Designing a helical minibinder for the 14 kDa phosphohistidine phosphatase

A histidine at the start of a helix, with a loop tyrosine beside it, is the landmark of this site on the 14 kDa phosphohistidine phosphatase from Sauria. Around it lie acidic side chains, a lysine, and a loop carrying valine, glycine and phenylalanine.

The target sequence is: MAAALQRVPDVEIDAGGVFKYVLLRVRPRGDAGTGKDVVRGHGWAEYHADIYDRAAAELEPQGLDCECLGGGRISHRSQEKKIHVYGYSVGFGRANHSVTTEKLKAKYPDYEITWADEGY

The starting binder, 72 residues long, is: SLGPGEERLREELTPILQPFFRFLSSLEQYYLPRRAAAEAAPDGPEEAAEDRAMIATIRTTPRIVEAILEAL

Backbone model:
């Protein structure tokens, strides 16, 4: 696995609130088969595409490309140690929330983390 | 937030549009290595211009659709 890819964090989400998120597959440029999936979610994003565009702009100088695998929303209630992953992106589709949830559990092992396809 | 009829329209249209967004994603993944190869060539910036324009168009489309459907 390329060193740059290993340094890409698996999860970057806001510390609290309800916000849009995307699931991205990051690959070394020109490599169609290898990569890893990462979670990005931010309240500053008006659209899911805002998050994708920011991530692509940060990754491209590192020789990395990314593909948006869909999105949704995350409710991050840090005081209660709860995260709920749900919904979809109208522009990218529904992410596989079970994948997102497994990534979140690794970063937040003491949290109650749930997901649902329903909601928006 | 949208009213009940507008929420239903968004929910009904999203799966209909899914194959189109999958196609756009595939097209972007085709053009990304093309742009990189063109930029590495002796005529780099000139040869990459068409690929850059195509990638920009592809990337803007999900934003436009989301903006329209959220405004309903």
């Amino acid at each position: 696995m390329a060193a740059a890819l290993q340094r890409v964090p698996d999860v970057e989400i806001d510390a609290g609130g309800v916000f849009k998120y995307v699931l991205l597959r990051v690959r070394p440029r020109g490599d169609a088969g290898t990569g890893k999936d990462v979670v990005r979610g931010h309240g500053w994003a008006e659209y899911h595409a805002d998050i994708y565009d920011r991530a692509a702009a940060e990754l491209e100088p590192q020789g990395l490309d990314c593909e948006c695998l869909g999105g949704g929303r995350i409710s991050h209630r840090s005081q209660e140690k709860k995260i709920h992953v749900y919904g979809y992106s109208v522009g990218f589709g529904r992410a596989n929330h079970s994948v997102t949830t497994e990534k979140l559990k690794a970063k937040y092992p003491d949290y109650e983390i749930t997901w649902a396809d329903e909601g928006y | 937030s949208l009213g009940p009829g507008e929420e239903r329209l968004r929910e009904e249209l999203t799966p209909i549009l899914q194959p189109f967004f999958r196609f756009l994603s595939s097209l972007e993944q085709y053009y990304l290595p093309r742009r990189a190869a063109a930029e590495a060539a002796p005529d780099g910036p000139e040869e990459a211009a068409e690929d850059r324009a195509m990638i920009a168009t592809i990337r803007t489309t999900p934003r436009i659709v989301e903006a329209i459907l959220e405004a309903l």

That histidine, target His48, meets binder Glu66, and two binder helices lie across the surrounding surface. Every structure and every verdict on binding here comes from computation, with no experimental measurement behind it. Each round alters the current lead, the best design so far, and is judged against it.

1. The first substitution is F21H, in binder helix 1, where Phe21 rests against target Gly91. Predicted binding is much weaker, and the starting design remains the current lead. The variant cannot be placed reliably on the target, so its contacts are unknown. This design may depend on a nonpolar ring lying against the backbone that glycine leaves exposed.

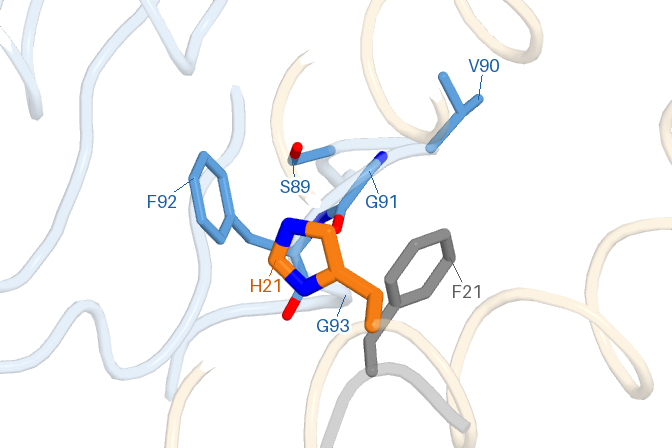
F21H overlaid on the earlier pose, with the old side chain in gray, the new one in orange, and target residues Ser89 to Gly93 in blue. Throughout, dashed lines are the polar contacts of just the one model drawn; a bond that most other predictions lack is treated as absent in the text.

2. E28F replaces a helix 1 glutamate that lies against target Tyr52 and hydrogen bonds to it. The substitution is predicted to destabilize the complex greatly and is dropped. No dependable bound arrangement emerges. Phenylalanine cannot reproduce the hydrogen bond, and its ring may also be too bulky here.

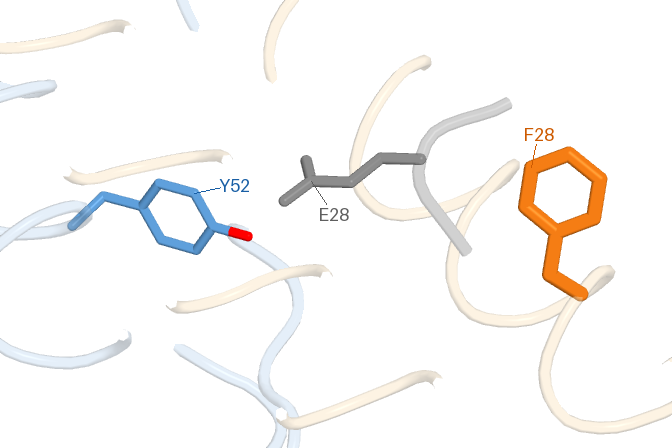
E28F overlaid on the earlier pose, beside target Tyr52.

3. This round pairs S25R with P45A. Binder Ser25, in helix 1, hydrogen bonds to target Glu67, while Pro45, in helix 2, has no lasting contact with the target. The pair is expected to reduce affinity, and neither is kept. Arg25 lies against target Phe92 instead of pairing with Glu67, and Ala45 finds no partner. Hydrogen bonds from binder Arg22 to the Phe92 backbone and from binder Glu28 to Tyr52 also disappear. Location makes arginine the likelier cause, though this round cannot separate the two.

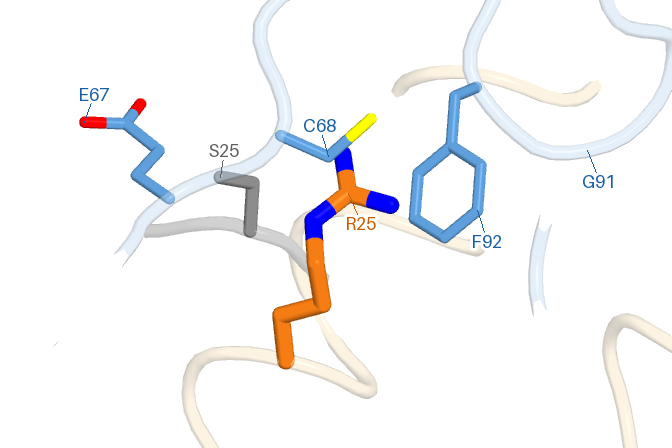
S25R with target Glu67, Cys68, Gly91 and Phe92.

4. F21A and R59M come together. Binder Phe21 covers target Gly91, and Arg59, in helix 2, leans on target Tyr52 while forming a salt bridge with Glu60. Predicted binding is far weaker, so the current lead stands. The modelled complex is too uncertain to read. Losing the ring, losing the charge, or both could be responsible.

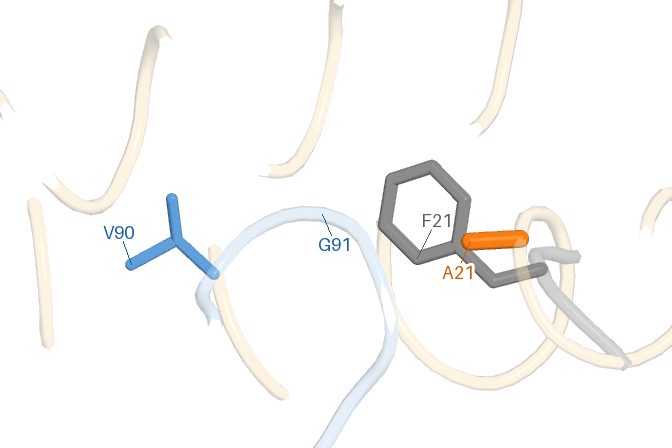
F21A overlaid on the earlier pose, near target Val90 and Gly91.

5. Next are P15A and A67M. Binder Pro15, in helix 1, makes no persistent target contact, and Ala67, in helix 2, touches target Tyr47. Together they are expected to enhance affinity, and this variant becomes the current lead. Met67 stays against Tyr47, while binder Glu11 gains a salt bridge with target Arg94 and binder Thr14 meets target Val90. Methionine may cover the tyrosine ring more fully, and removing proline may make helix 1 more regular. Neither substitution can be credited alone.

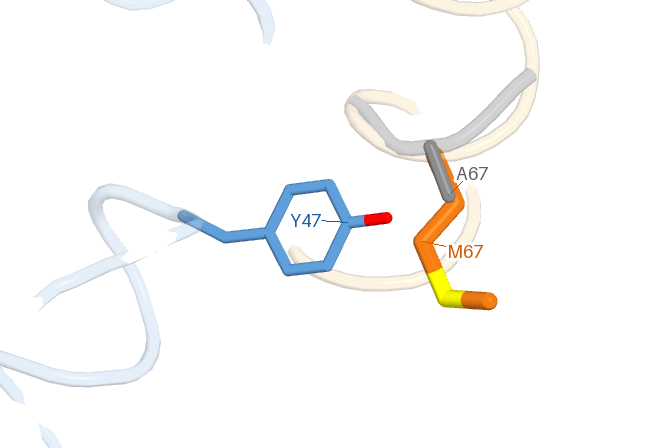
A67M beside target Tyr47.

6. P45A is now tested by itself, at a binder proline with no regular partner on the target. Predicted binding is essentially unchanged, and the current lead keeps Pro45. Alanine likewise stays out of the interface, which probably explains why the exchange matters so little.

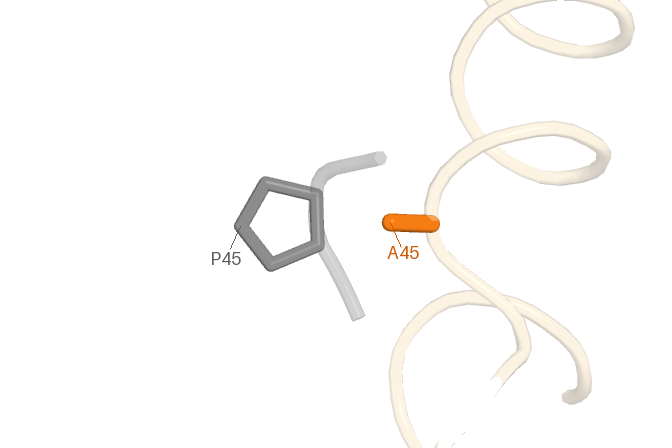
P45A with the old binder overlaid on the new pose and no target residue near enough to draw.

7. Q18R is combined with E70D. Binder Gln18, in helix 1, only grazes target Phe92, Gly93 and Arg94, whereas Glu70, in helix 2, forms a salt bridge with target Lys20 and a hydrogen bond with Tyr120. The combination is predicted to destabilize the complex markedly and is set aside. Arg18 just brushes Arg94, and Asp70 keeps the bond to Tyr120 but loses Lys20. Aspartate, one methylene shorter, may not reach the lysine, although Arg18 could share the blame.

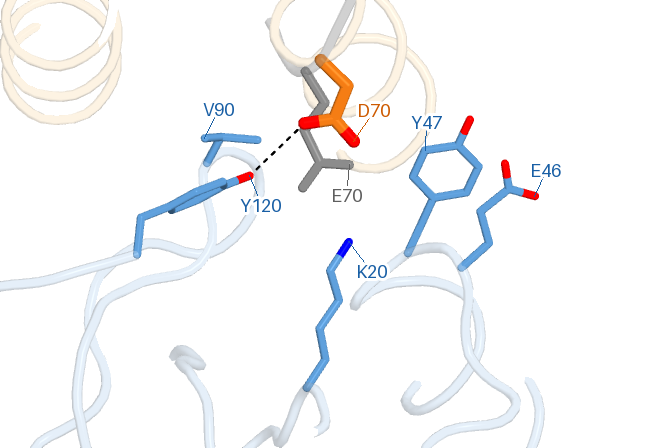
E70D with target Lys20, Tyr47, Val90 and Tyr120.

8. F21H is applied to the lead carrying Ala15 and Met67, in which binder Phe21 lies along the target loop from Val90 to Gly93. A large reduction in affinity is expected, and Phe21 stays. As in round 1, there is no trustworthy placement. The smaller, more polar ring apparently cannot do the work of phenylalanine in this arrangement.

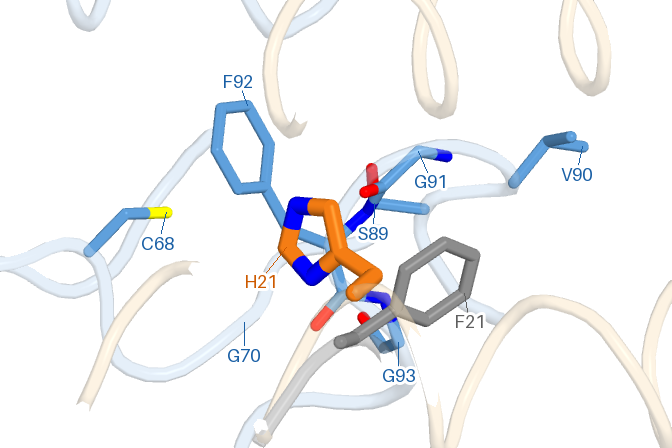
F21H overlaid on the earlier pose, with target Cys68, Gly70 and Ser89 to Gly93.

9. R10M alters an arginine early in helix 1 that hydrogen bonds to target Tyr88 and rests against Tyr88, Val90 and Tyr120. Predicted binding is weaker, and the substitution is not retained. Met10 still touches Tyr88 and Val90, but the hydrogen bond and the Tyr120 contact are gone, and binder Thr14 leaves Val90. Methionine seems to mimic the hydrocarbon stem of arginine while lacking its reach and polar tip.

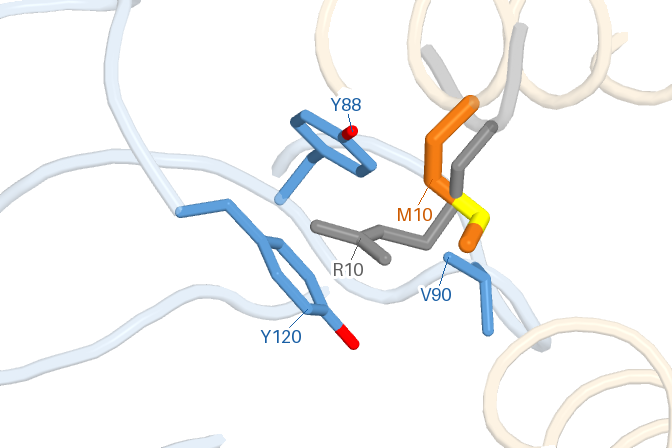
R10M among target Tyr88, Val90 and Tyr120.

10. R10H and E28I change two binder residues that hydrogen bond to target tyrosines, Arg10 to Tyr88 and Glu28 to Tyr52. The pair is expected to reduce affinity sharply and is discarded. The model settles on no convincing complex. Histidine is shorter than arginine and the isoleucine side chain cannot hydrogen bond, so either may contribute.

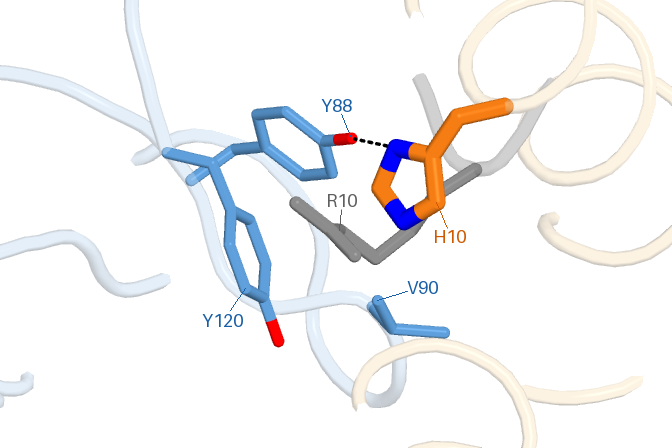
R10H with target Tyr88, Val90 and Tyr120.

11. S25R appears alone, replacing the binder serine that hydrogen bonds to target Glu67. It is predicted to destabilize the complex, so Ser25 remains. Arg25 bonds to the backbone of target Phe92 and makes no salt bridge with Glu67. Opposite charges pair only when geometry allows, and arginine is probably too long for a partner that serine already reaches. Together with round 6, this points to S25R as the cause in round 3.

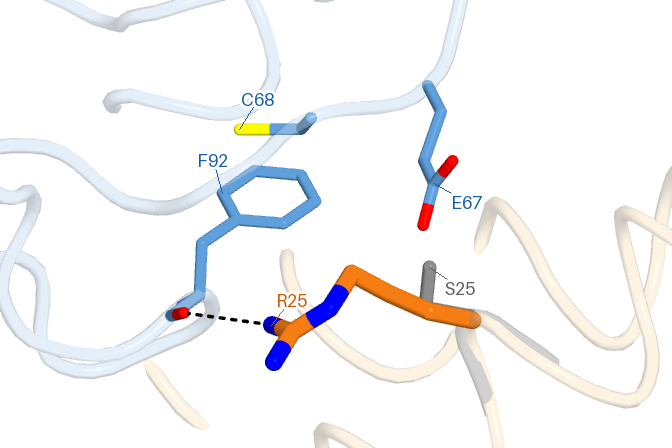
S25R near target Glu67, Cys68 and Phe92.

12. R63F puts an aromatic ring in helix 2, where Arg63 touches target Ala49 and forms salt bridges with Asp50 and Asp53. Predicted binding is much weaker, and the arginine is kept. No reliable pose is available for inspection. The likely difficulty is that an uncharged ring offers nothing to balance this acidic patch.

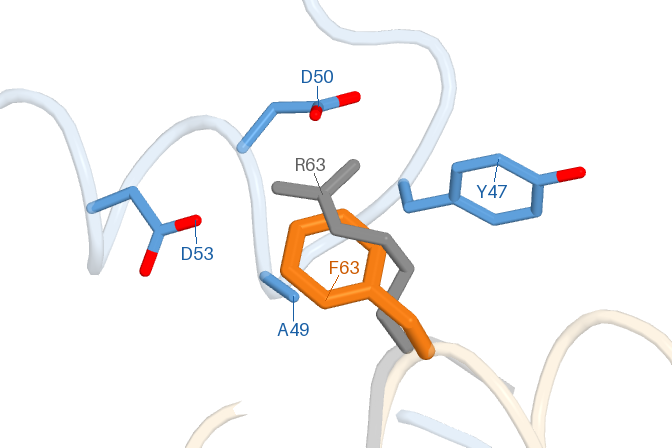
R63F with target Tyr47, Ala49, Asp50 and Asp53.

13. S25E returns to binder Ser25 and its hydrogen bond with target Glu67. The substitution is expected to reduce affinity greatly, leaving the current lead in place. Glu25 touches target Leu69 but brings its negative charge close to Glu67. New hydrogen bonds appear elsewhere, including binder Gln29 to Glu67 and binder Arg59 to Tyr52, yet repulsion plausibly outweighs them. Long side chains of both charges have now fared worse than serine, suggesting that size matters as well.

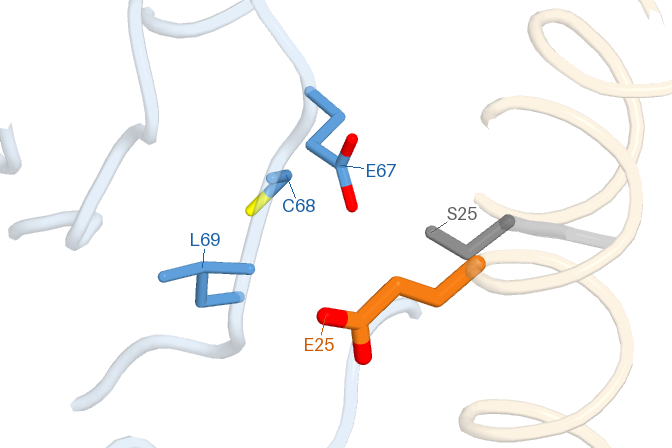
S25E beside target Glu67, Cys68 and Leu69.

14. P62K replaces a proline within helix 2 that sits against target Gly91 and Phe92. It is predicted to stabilize the complex substantially, and it joins Ala15 and Met67 in the current lead. Lys62 lies against Phe92, and the binder shifts on the target. Binder Gln18 now hydrogen bonds to the Val90 backbone, binder Glu39 forms a salt bridge with Arg29, and binder Arg63 meets Tyr47, while binder Arg10 leaves Val90 and Tyr120. The lysine makes no salt bridge itself. Because proline lacks the backbone hydrogen that a helix uses for bonding, its removal may let the helix seat better.

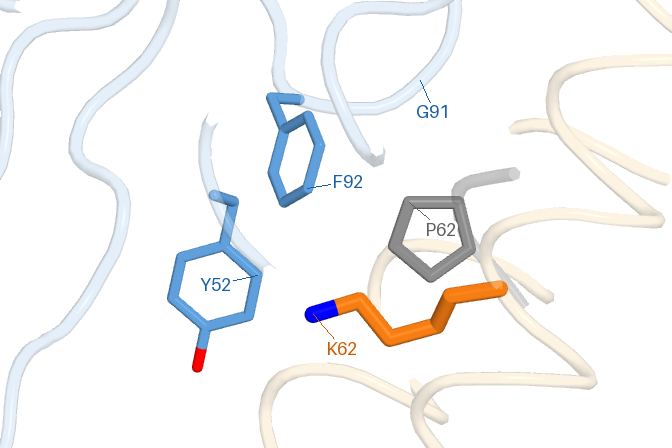
P62K with target Tyr52, Gly91 and Phe92.

15. F21H is tried on this lead, where binder Phe21 contacts target Gly91 and Phe92. Predicted binding is about the same, and the current lead keeps phenylalanine. His21 preserves both contacts and adds a hydrogen bond to the Gly91 backbone. Elsewhere, binder Arg63 gains a salt bridge with target Asp53, and binder Glu66 loses its hydrogen bond to the His48 side chain. Only P62K distinguishes this variant from that of round 8, so the shifted interface may accommodate histidine better or depend less on this ring. The effect of a substitution depends on the design that receives it.

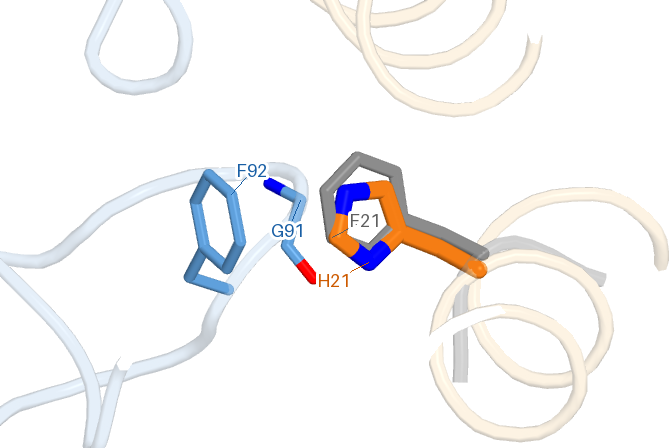
F21H beside target Gly91 and Phe92.

16. F21H now comes with E28D, changing the binder ring that covers target Gly91 and Phe92 and the glutamate bonded to target Tyr52. Weaker binding is predicted, and neither is adopted. His21 makes the same contacts as in round 15, but Asp28 loses Tyr52 and sits near the like charge of target Asp53. The binder moves, and its Arg35 loses the salt bridge with target Glu60. Since F21H alone is neutral here, the shortened acid is the probable cause.

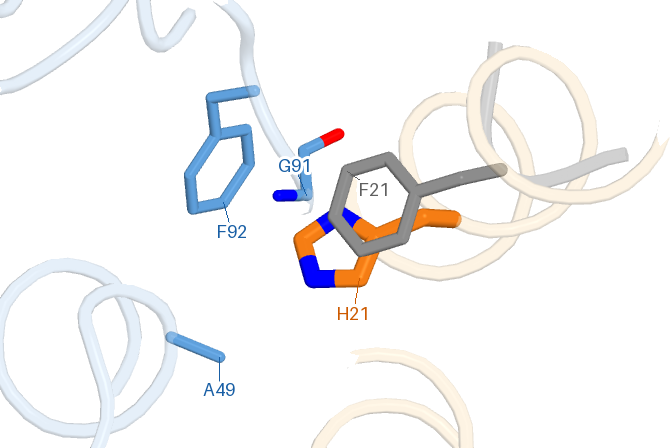
F21H with target Ala49, Gly91 and Phe92.

17. R35M and R59F exchange two binder arginines. Arg35, in helix 1, forms salt bridges with target Glu60 and Asp65 while lying near the like charge of target Arg29, and Arg59 touches target Tyr52 and also pairs with Glu60. The substitutions are predicted to destabilize the complex severely and are dropped. The bound geometry is too doubtful to describe. Removing both partners of Glu60 is a plausible explanation, though the share of each is unknown.

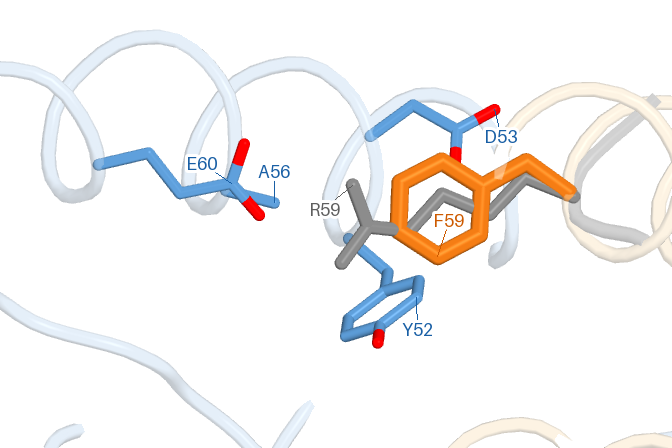
R59F overlaid on the earlier pose, with target Tyr52, Asp53, Ala56 and Glu60.

The best design overall is the lead from round 14, carrying P15A, P62K and A67M. Its predicted binding is much stronger than that of the starting design, and its interface is modelled with confidence.

Its sequence is: SLGPGEERLREELTAILQPFFRFLSSLEQYYLPRRAAAEAAPDGPEEAAEDRAMIATIRTTKRIVEMILEAL

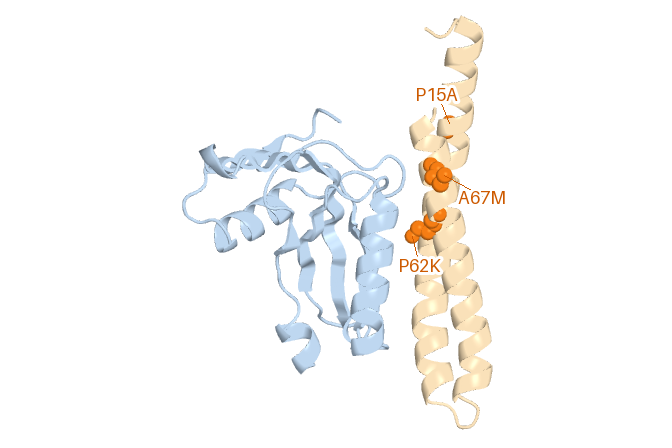
The whole final complex, with the target in pale blue, the binder in pale orange, and side chains that differ from the start as orange spheres.

The predictions favor a binder that meets the target's acidic residues with positive charge: Arg63 at Asp50, Arg59 at Glu60, and Arg35 at Glu60 and Asp65. They also favor acids with the reach of glutamate, at binder position 28 for target Tyr52 and, less certainly, at position 70 for target Lys20 and Tyr120. Binder Glu66 at His48, Glu39 at Arg29 and Gln18 at the Val90 backbone complete the modelled polar network, although none is tested alone.

For close packing, the favored design places binder Phe21 and Lys62 against the target loop around Phe92, binder Leu69 against Val90, and binder Met67 against Tyr47. Histidine is an acceptable alternative at position 21 only once Lys62 is present. Helical prolines are worth examining, since both predicted gains remove one, but replacing Pro45, outside the interface, brings no benefit.

The predictions argue against trading the interface arginines for nonpolar residues, and against shortening Glu28 or making it hydrophobic. Before the pose shifts, they also prefer arginine at binder position 10 and a small polar serine at position 25, where long charged side chains, especially an acid facing target Glu67, are best avoided.